Swapping residues in a nanobody against a MATH domain-containing protein

The target is a MATH domain-containing protein from Brassicaceae: MGLEFRAKNQHLRTACMNVLLSLIETLCQSPQELSEEDLVEADNALAYMKDAGFKVDWLKKKLEEVK

The starting nanobody, numbered sequentially like the target, is: DVQLVESGGGLVQAGGSLRVSCAASGRTDSTYAMGWFRQAPGKEREFVAAIRWSSGSTYYADSVKGRFTISRDSAKNTVYLQMNSLKPEDTAVYYCAAGSRGGFFSLLLGENANYWGQGTQVTVSS

A model of the two together, with the target as the first chain:
Amino acid sequence: MGLEFRAKNQHLRTACMNVLLSLIETLCQSPQELSEEDLVEADNALAYMKDAGFKVDWLKKKLEEVK
Amino acid sequence: DVQLVESGGGLVQAGGSLRVSCAASGRTDSTYAMGWFRQAPGKEREFVAAIRWSSGSTYYADSVKGRFTISRDSAKNTVYLQMNSLKPEDTAVYYCAAGSRGGFFSLLLGENANYWGQGTQVTVSS
Repeated sequence: MGLEFRAKNQHLRTACMNVLLSLIETLCQSPQELSEEDLVEADNALAYMKDAGFKVDWLKKKLEEVK
Repeated sequence: DVQLVESGGGLVQAGGSLRVSCAASGRTDSTYAMGWFRQAPGKEREFVAAIRWSSGSTYYADSVKGRFTISRDSAKNTVYLQMNSLKPEDTAVYYCAAGSRGGFFSLLLGENANYWGQGTQVTVSS
């Protein structure tokens, strides 16, 4: 995937951290508020972050527990 | 669906402050996050800030951290963006955005949102 690494890597890191923090908050506080569509989107976002080099397997396991 | 109406844009000198507002109406009970994107002439639209509706947790782009504050009034389904220490590079059209089912994490990734306002112009002169 042809990313413009320097600028996009900095934005990508921040964006991924935002998703991680929000997903952790949801799973800790209100996992039942996630709809089936939200769960599919969360899985897609985690896959995207994994492809970008983030270590997300632990969070994917937590997401599976909600399902 | 959800309608978003921005207000509060204008002209401000560098170093100044401005607050923009976004009121949501319609089917707002499915909104999980609201936030702001901006687009300067000739540039791609970029994420600025978001607030998670249930918890009030806030998220910011690196370029605005420490200068901008997003907040909400959940009774009025309204979000605010308080912009301090403004710079000419903050000049853009500021779009309100809302994330709901299937689009919440896309909003936080800075890629897209389920609903968009028409935008409000913010111009920062040097």

All structures and outcomes here are computed predictions, not measurements.

Problem. The binder's CDR3 residue Arg101 rests against Ser35 in a target loop. Is my colleague right that the R101L mutant is predicted to bind more poorly than the starting design?

Solution. Yes, and the mutant cannot be placed reliably on the target. Leucine removes a positive charge near the target's acidic Glu37 and Asp38, which may be the cost. The starting design remains the current lead.

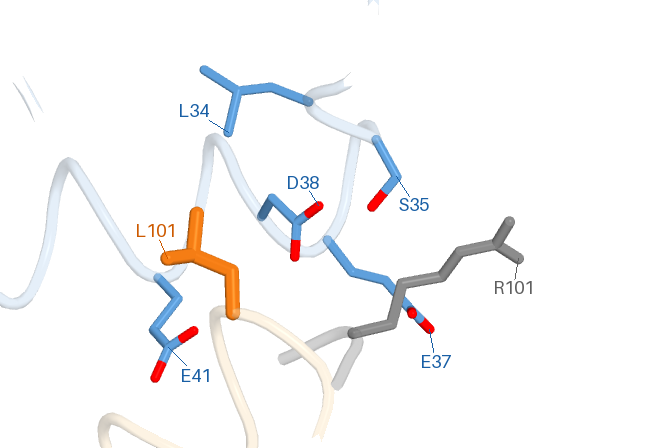
R101L is overlaid on the earlier pose near target Ser35, Glu37 and Asp38, with the old side chain gray, the new one orange and target residues blue. These views use one predicted model apiece and draw its polar contacts as dashes; the discussion ignores those that don't recur across predictions.

Problem. In the binder's CDR3, Ser106 hydrogen-bonds to target Glu41 through backbone and side chain, and Leu108 packs against target Val19. What happens to predicted affinity with S106P/L108F?

Solution. It falls, and no dependable pose emerges. Proline has neither a hydroxyl nor a backbone NH to offer Glu41, and phenylalanine may crowd Val19. Either swap could be responsible.

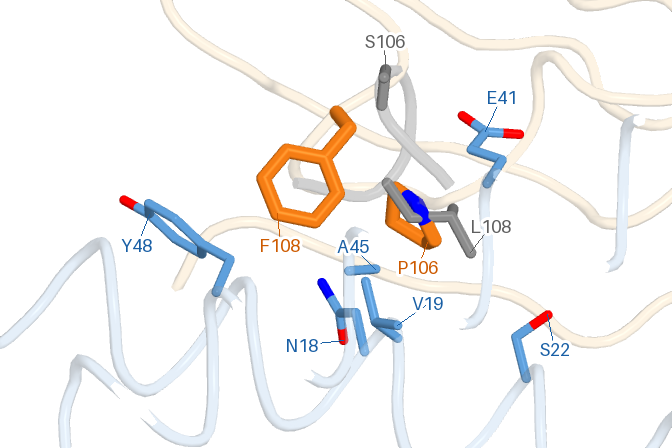
S106P/L108F is overlaid on the earlier pose near target Val19 and Glu41.

Problem. In the binder's CDR2, Arg52 hydrogen-bonds to target Ser22 and Thr26, and Ser57 to target Glu25. Describe the predicted binding consequence of R52A/S57G.

Solution. Decline. The binding mode becomes uncertain. Both swaps remove side-chain donors facing a polar stretch of target helix, a plausible cause, though their effects cannot be separated.

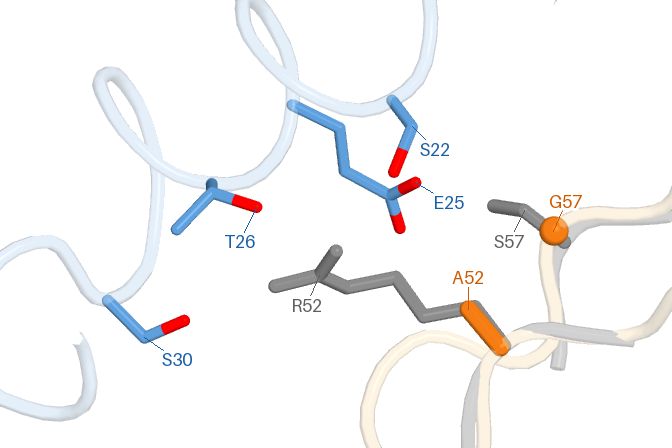
R52A/S57G is overlaid on the earlier pose near target Ser22, Glu25 and Thr26.

Problem. I need predicted binding at least as good as the current lead's. Does S57N/S106Y, replacing the binder serines bonded to target Glu25 and Glu41 respectively, clear that bar?

Solution. No, it falls short, with no trustworthy pose. Both new residues can donate hydrogen bonds, but they are larger than serine, and one or both may fit poorly so close to the glutamates.

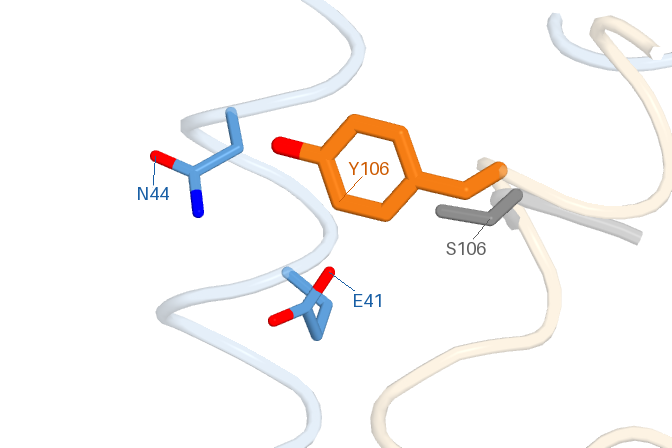
The S106Y swap is shown with target Glu41 and Asn44.

Problem. S106P alone replaces the binder serine that holds target Glu41. Is this mutant predicted to bind more poorly than the current lead, as my colleague thinks?

Solution. Yes, your colleague's view matches the prediction, and the pose is unresolved. Proline is thus enough to do harm by itself. Besides removing donors, its ring restricts the backbone and may distort CDR3.

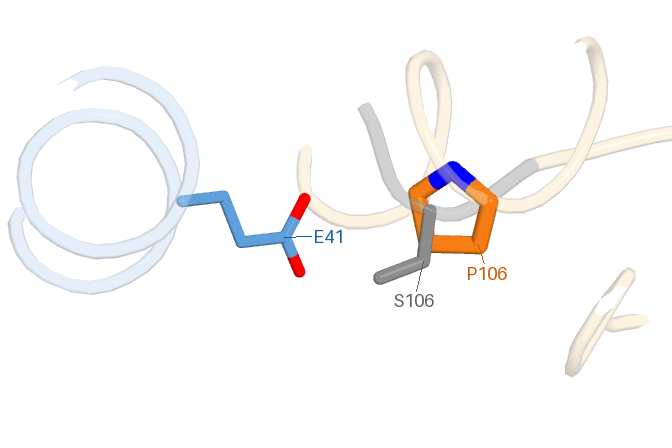
S106P is shown with target Glu41.

Problem. Binder Leu108 lies against Val19 on a target helix. What happens to predicted affinity when L108Y is introduced?

Solution. It drops, and the model finds no convincing placement. A broad aromatic ring with a polar tip probably suits this nonpolar spot less well than leucine does.

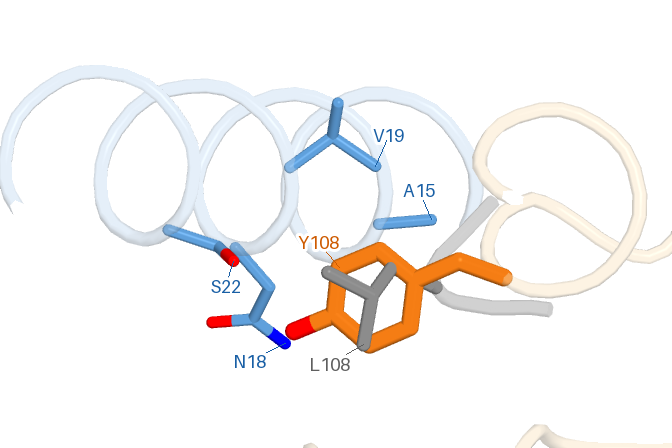
L108Y is shown with target Ala15, Asn18, Val19 and Ser22.

Problem. The binder's CDR2 residue Tyr59 packs against target Asn18 and Ser22 and hydrogen-bonds to Glu25, while binder Arg101 touches target Ser35. What is the predicted effect of Y59L/R101K on binding?

Solution. Decline. No reliable complex is predicted. Lysine keeps the positive charge, whereas leucine gives up both ring and hydroxyl, so Y59L is the likelier suspect, although this pair cannot prove it.

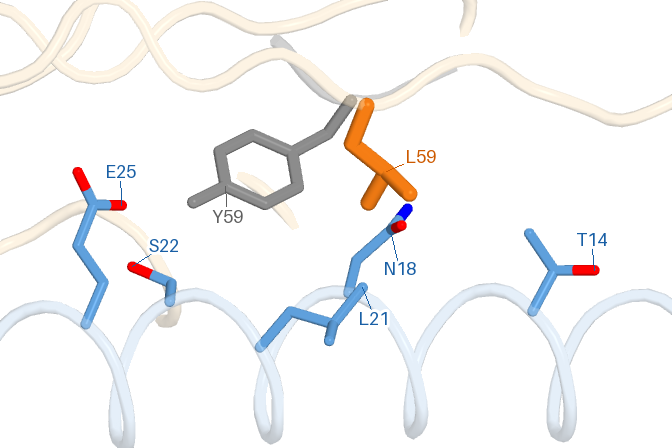
The Y59L swap is overlaid on the earlier pose near target Asn18, Ser22 and Glu25.

Problem. The backbones of binder Gly103 and Phe105 in CDR3 bond to target Glu41, and Phe105 packs against target Val19, Leu23, Glu41 and Ala42. Does G103K/F105N at least equal the current lead in predicted binding?

Solution. Yes, it roughly matches it, without replacing it. Lys103 only grazes Glu41. Asn105 keeps the backbone bond, packs against Val19, Glu41 and Ala45, and adds side-chain hydrogen bonds to target Ser22 and Glu41.

Elsewhere, binder Arg52 gains a salt bridge to target Glu25, and binder Tyr59 and Leu108 gain packing against target Leu21 and Asn18 respectively. Binder Gly102 loses its bond to target Asp38, and binder Ser106 lets go of Glu41. Gains and losses seem to cancel.

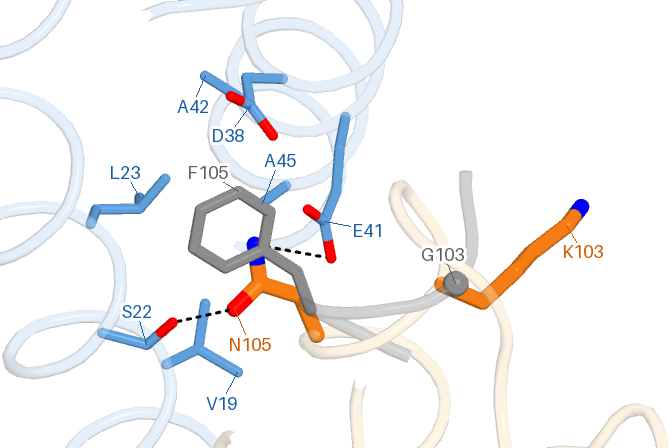
G103K/F105N is shown with target Val19, Ser22, Leu23, Glu41 and Ala45.

Problem. Binder Arg52 bonds to target Ser22 and Thr26, and binder Leu108 covers target Val19. My colleague expects R52V/L108V to bind more poorly than the current lead. Does the prediction agree?

Solution. Yes, and it leaves the docking in doubt. Valine cannot supply arginine's hydrogen bonds and may be too short to reach Val19. The blame could lie with either swap.

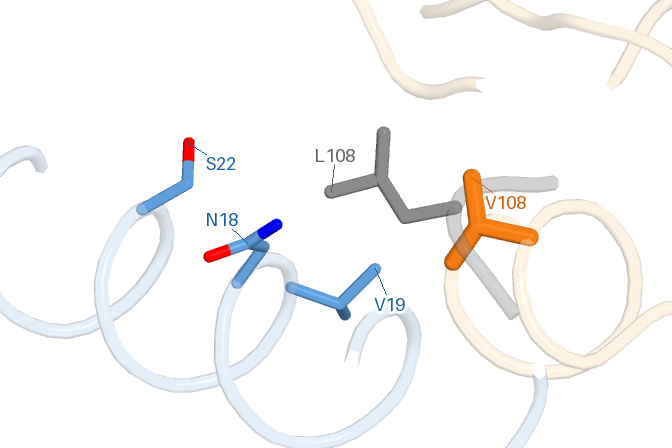
The L108V swap is shown with target Asn18, Val19 and Ser22.

Problem. Binder Tyr59 lies along target Asn18 and Ser22 and bonds to Glu25. What happens to predicted affinity with Y59I?

Solution. It falls, with no well-defined pose. This lone swap suggests that nonpolar bulk cannot stand in for tyrosine's flat ring and hydroxyl, which also fits the earlier mutant containing Y59L.

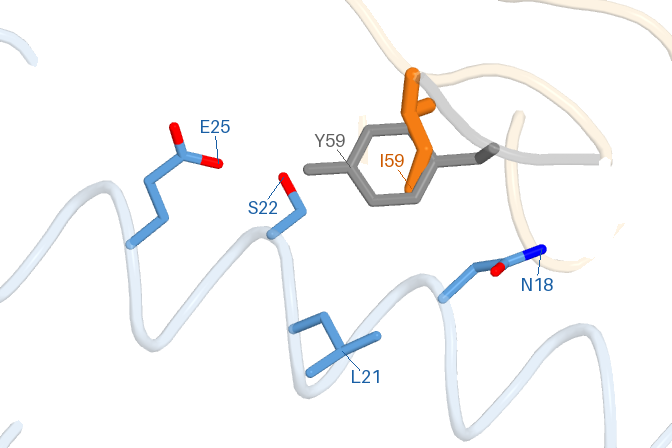
Y59I is shown with target Asn18, Leu21, Ser22 and Glu25.

Problem. Binder Arg101 sits against target Ser35. Describe the predicted change in binding from R101K alone.

Solution. None. The mutant is about level with the current lead, which stays. Lys101 still contacts Ser35 and also packs against target Glu37. Since lysine is tolerated and leucine is not, positive charge probably matters here. The result also points to Y59L as the trouble in Y59L/R101K.

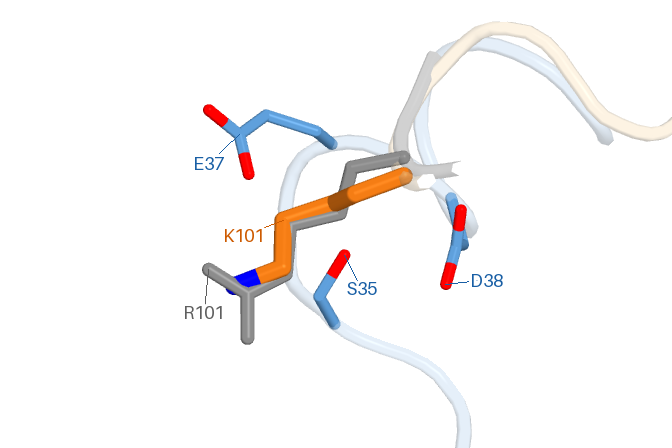
R101K is shown with target Ser35, Glu37 and Asp38.

Problem. Binder Arg52 bonds to target Ser22 and Thr26, and binder Ser106 to target Glu41. I need to match or beat the current lead's predicted binding. Does R52L/S106V do so?

Solution. No, it falls short and cannot be docked with confidence. Both swaps put hydrocarbon where polar side chains made hydrogen bonds, a likely penalty that cannot be assigned to either alone.

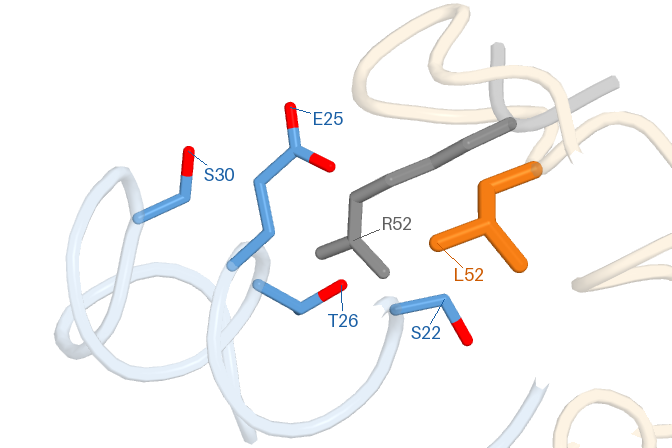
The R52L swap is shown with target Ser22, Glu25 and Thr26.

Problem. The binder's CDR2 residue Ser55 bonds to target Glu25, and the backbone of its CDR3 residue Gly102 bonds to target Asp38. Is my colleague right that S55R/G102Y has weaker predicted binding than the current lead?

Solution. Yes, and its position on the target is unclear. Arginine could in principle pair with Glu25, but both swaps add considerable bulk, and either may keep its loop from approaching closely.

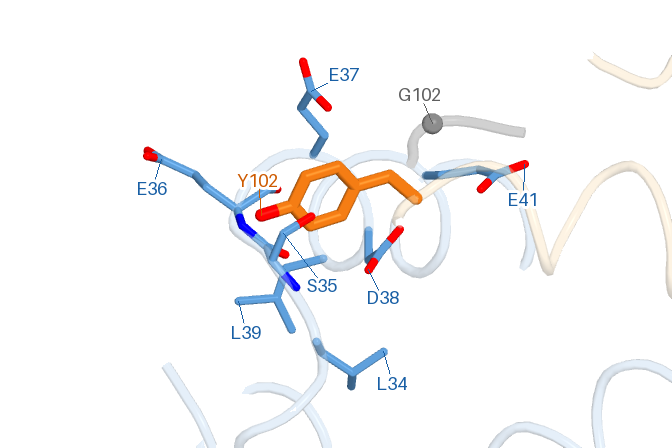
The G102Y swap is overlaid on the earlier pose near target Ser35, Glu37, Asp38 and Glu41.

Problem. In the binder's CDR3, Phe105 packs against target Val19, Leu23, Glu41 and Ala42, while Glu111 only brushes target Tyr48. What happens to predicted affinity with F105L/E111W?

Solution. It rises, and this mutant becomes the current lead. Leu105 retains phenylalanine's contacts, including the backbone bond to Glu41, and adds target Ala45. Trp111 packs against Tyr48. Binder Leu108 gains contact with target Asn18, while binder Asp62 loses a hydrogen bond to target Thr14 and binder Arg101 leaves target Ser35. Better nonpolar packing probably outweighs the losses, but this mutant cannot apportion the credit.

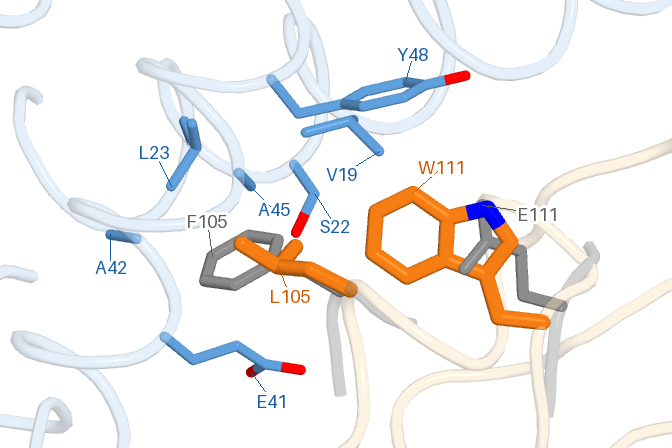
F105L/E111W is shown with target Val19, Leu23, Glu41, Ala42, Ala45 and Tyr48.

Problem. In the current lead, binder Arg52 forms a salt bridge with target Glu25. Give the predicted binding consequence of R52E.

Solution. Decline. The drop is large, and no credible pose remains. Reversing the charge probably turns attraction to Glu25 into repulsion. The setbacks in mutants with alanine, valine or leucine here are also consistent with a need for arginine's charge and donors.

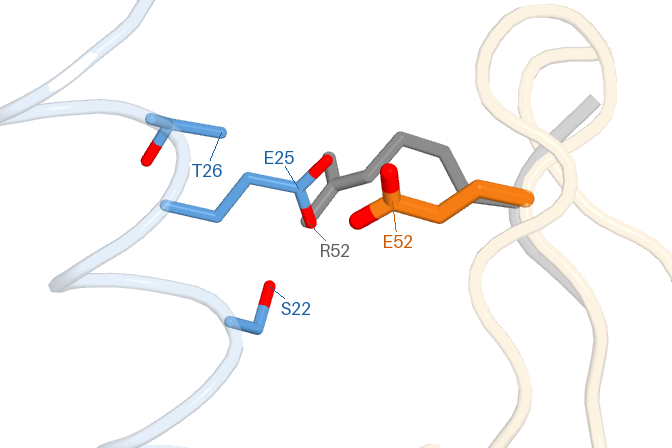
R52E is overlaid on the earlier pose near target Ser22, Glu25 and Thr26.

Problem. The binder's CDR1 residue Tyr32 makes only glancing contact with target Thr26. I need predicted binding no weaker than the current lead's. Does Y32V clear that bar?

Solution. Yes, and surpasses it by a wide margin. Y32V joins F105L/E111W in the current lead. Val32 makes no persistent contact with the target, so its contacts do not explain the gain. A smaller residue might let neighboring loops settle better, but that is conjecture.

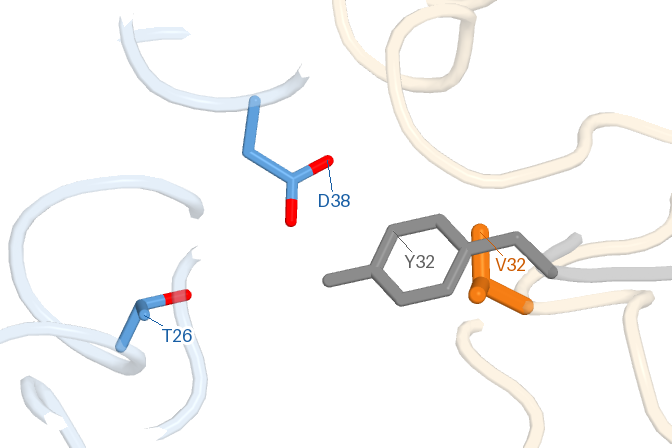
Y32V is shown with target Thr26 and Asp38.

Problem. Binder Tyr59 engages target Asn18, Ser22 and Glu25, and binder Leu105 sits among target Val19, Leu23, Glu41, Ala42 and Ala45. Is Y59M/L105G predicted to bind more poorly than the current lead, as my colleague believes?

Solution. Yes, far more poorly, and without a settled pose. Methionine lacks tyrosine's ring and hydroxyl, and glycine leaves empty a space that phenylalanine, leucine or asparagine can occupy. Either loss, or both, may be responsible.

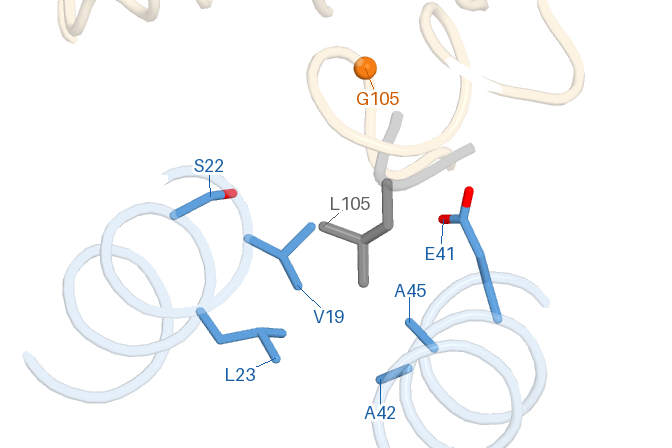
The L105G swap is overlaid on the earlier pose near target Val19, Leu23, Ala42 and Ala45.

Problem. The backbones of binder Phe104 and Leu105 bond to target Glu41, and Leu105 also covers the patch around target Val19. What happens to predicted affinity with F104L/L105D?

Solution. It falls sharply, and the complex becomes uncertain. Aspartate would put a negative charge on a largely nonpolar patch beside Glu41, which may explain why it fares badly where neutral asparagine was tolerated. A contribution from F104L cannot be excluded.

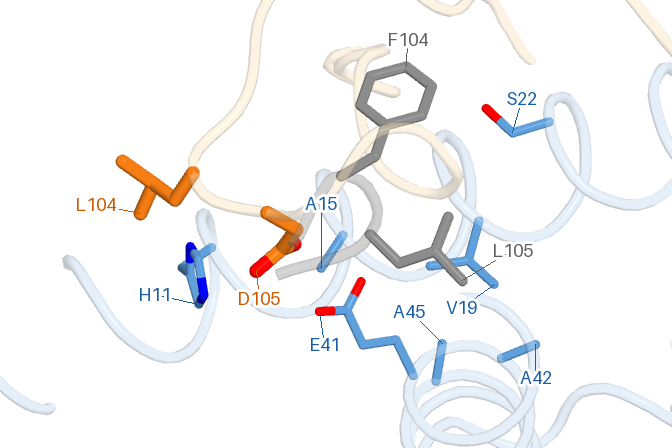
F104L/L105D is shown with target Ala15, Val19, Glu41, Ala42 and Ala45.

Problem. Binder Trp111 packs against target Tyr48, and W111E restores the starting residue. Describe the predicted binding consequence.

Solution. Decline. Glu111 has no lasting target contact, and hydrogen bonds from binder Arg52 to target Thr26 and from binder Ser106 to target Glu41 disappear. This reversal isolates tryptophan's benefit, which probably comes from aromatic packing that helps steady the interface. The current lead keeps Trp111.

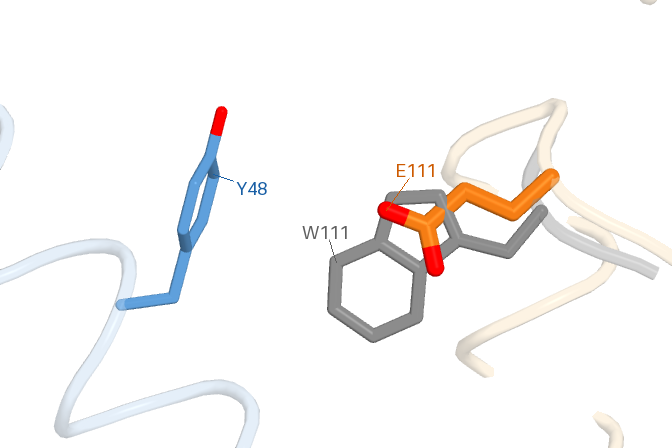
W111E is shown with target Tyr48.

The best design overall is Y32V/F105L/E111W, which has a confidently modelled interface and is predicted to bind far better than the starting nanobody: DVQLVESGGGLVQAGGSLRVSCAASGRTDSTVAMGWFRQAPGKEREFVAAIRWSSGSTYYADSVKGRFTISRDSAKNTVYLQMNSLKPEDTAVYYCAAGSRGGFLSLLLGWNANYWGQGTQVTVSS

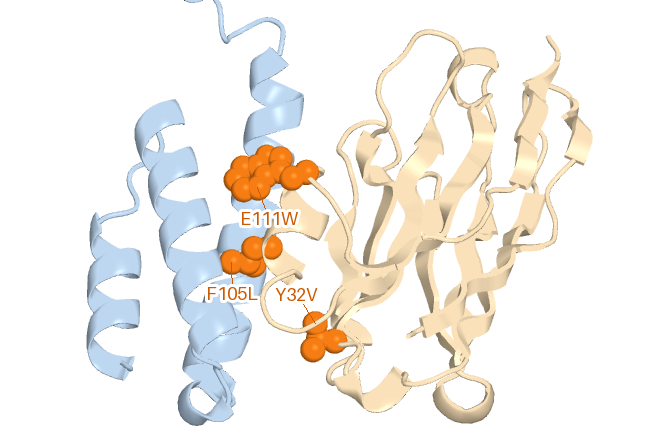
The final complex is shown with the target pale blue, the binder pale orange and the side chains that differ from the start as orange spheres.

The predictions favor a binder that pairs hydrogen-bond donors and positive charge with the target's acidic residues. In CDR2, Arg52, Ser55, Ser57 and Tyr59 converge on target Glu25, with Arg52 also bonding to Ser22 and Thr26. In CDR3, the backbone from Gly103 to Ser106 and the Ser106 hydroxyl hold target Glu41. Binder Gly102 bonds to target Asp38, with which Arg101 forms a salt bridge in the final model. Lysine is tolerated at 101 in the starting design. The binder's framework adds bonds from Tyr60 to target Asn18 and from Asp62 to target Gln10 and Thr14.

The target's nonpolar surface around Ala15, Val19, Leu23, Ala42 and Ala45 is covered by binder leucines at 105, 108 and 109, although Leu105 is never shown on its own to beat phenylalanine. The predictions also favor tryptophan at binder position 111, against target Tyr48, and valine over tyrosine at binder position 32, for reasons that remain unclear.

Lone swaps in the binder argue against glutamate at 52 or 111, isoleucine at 59, leucine at 101, proline at 106 and tyrosine at 108. Paired swaps suggest, less firmly, avoiding glycine or aspartate at 105, nonpolar residues at 52, and extra bulk in place of Gly102 or the serines that meet the target's glutamates.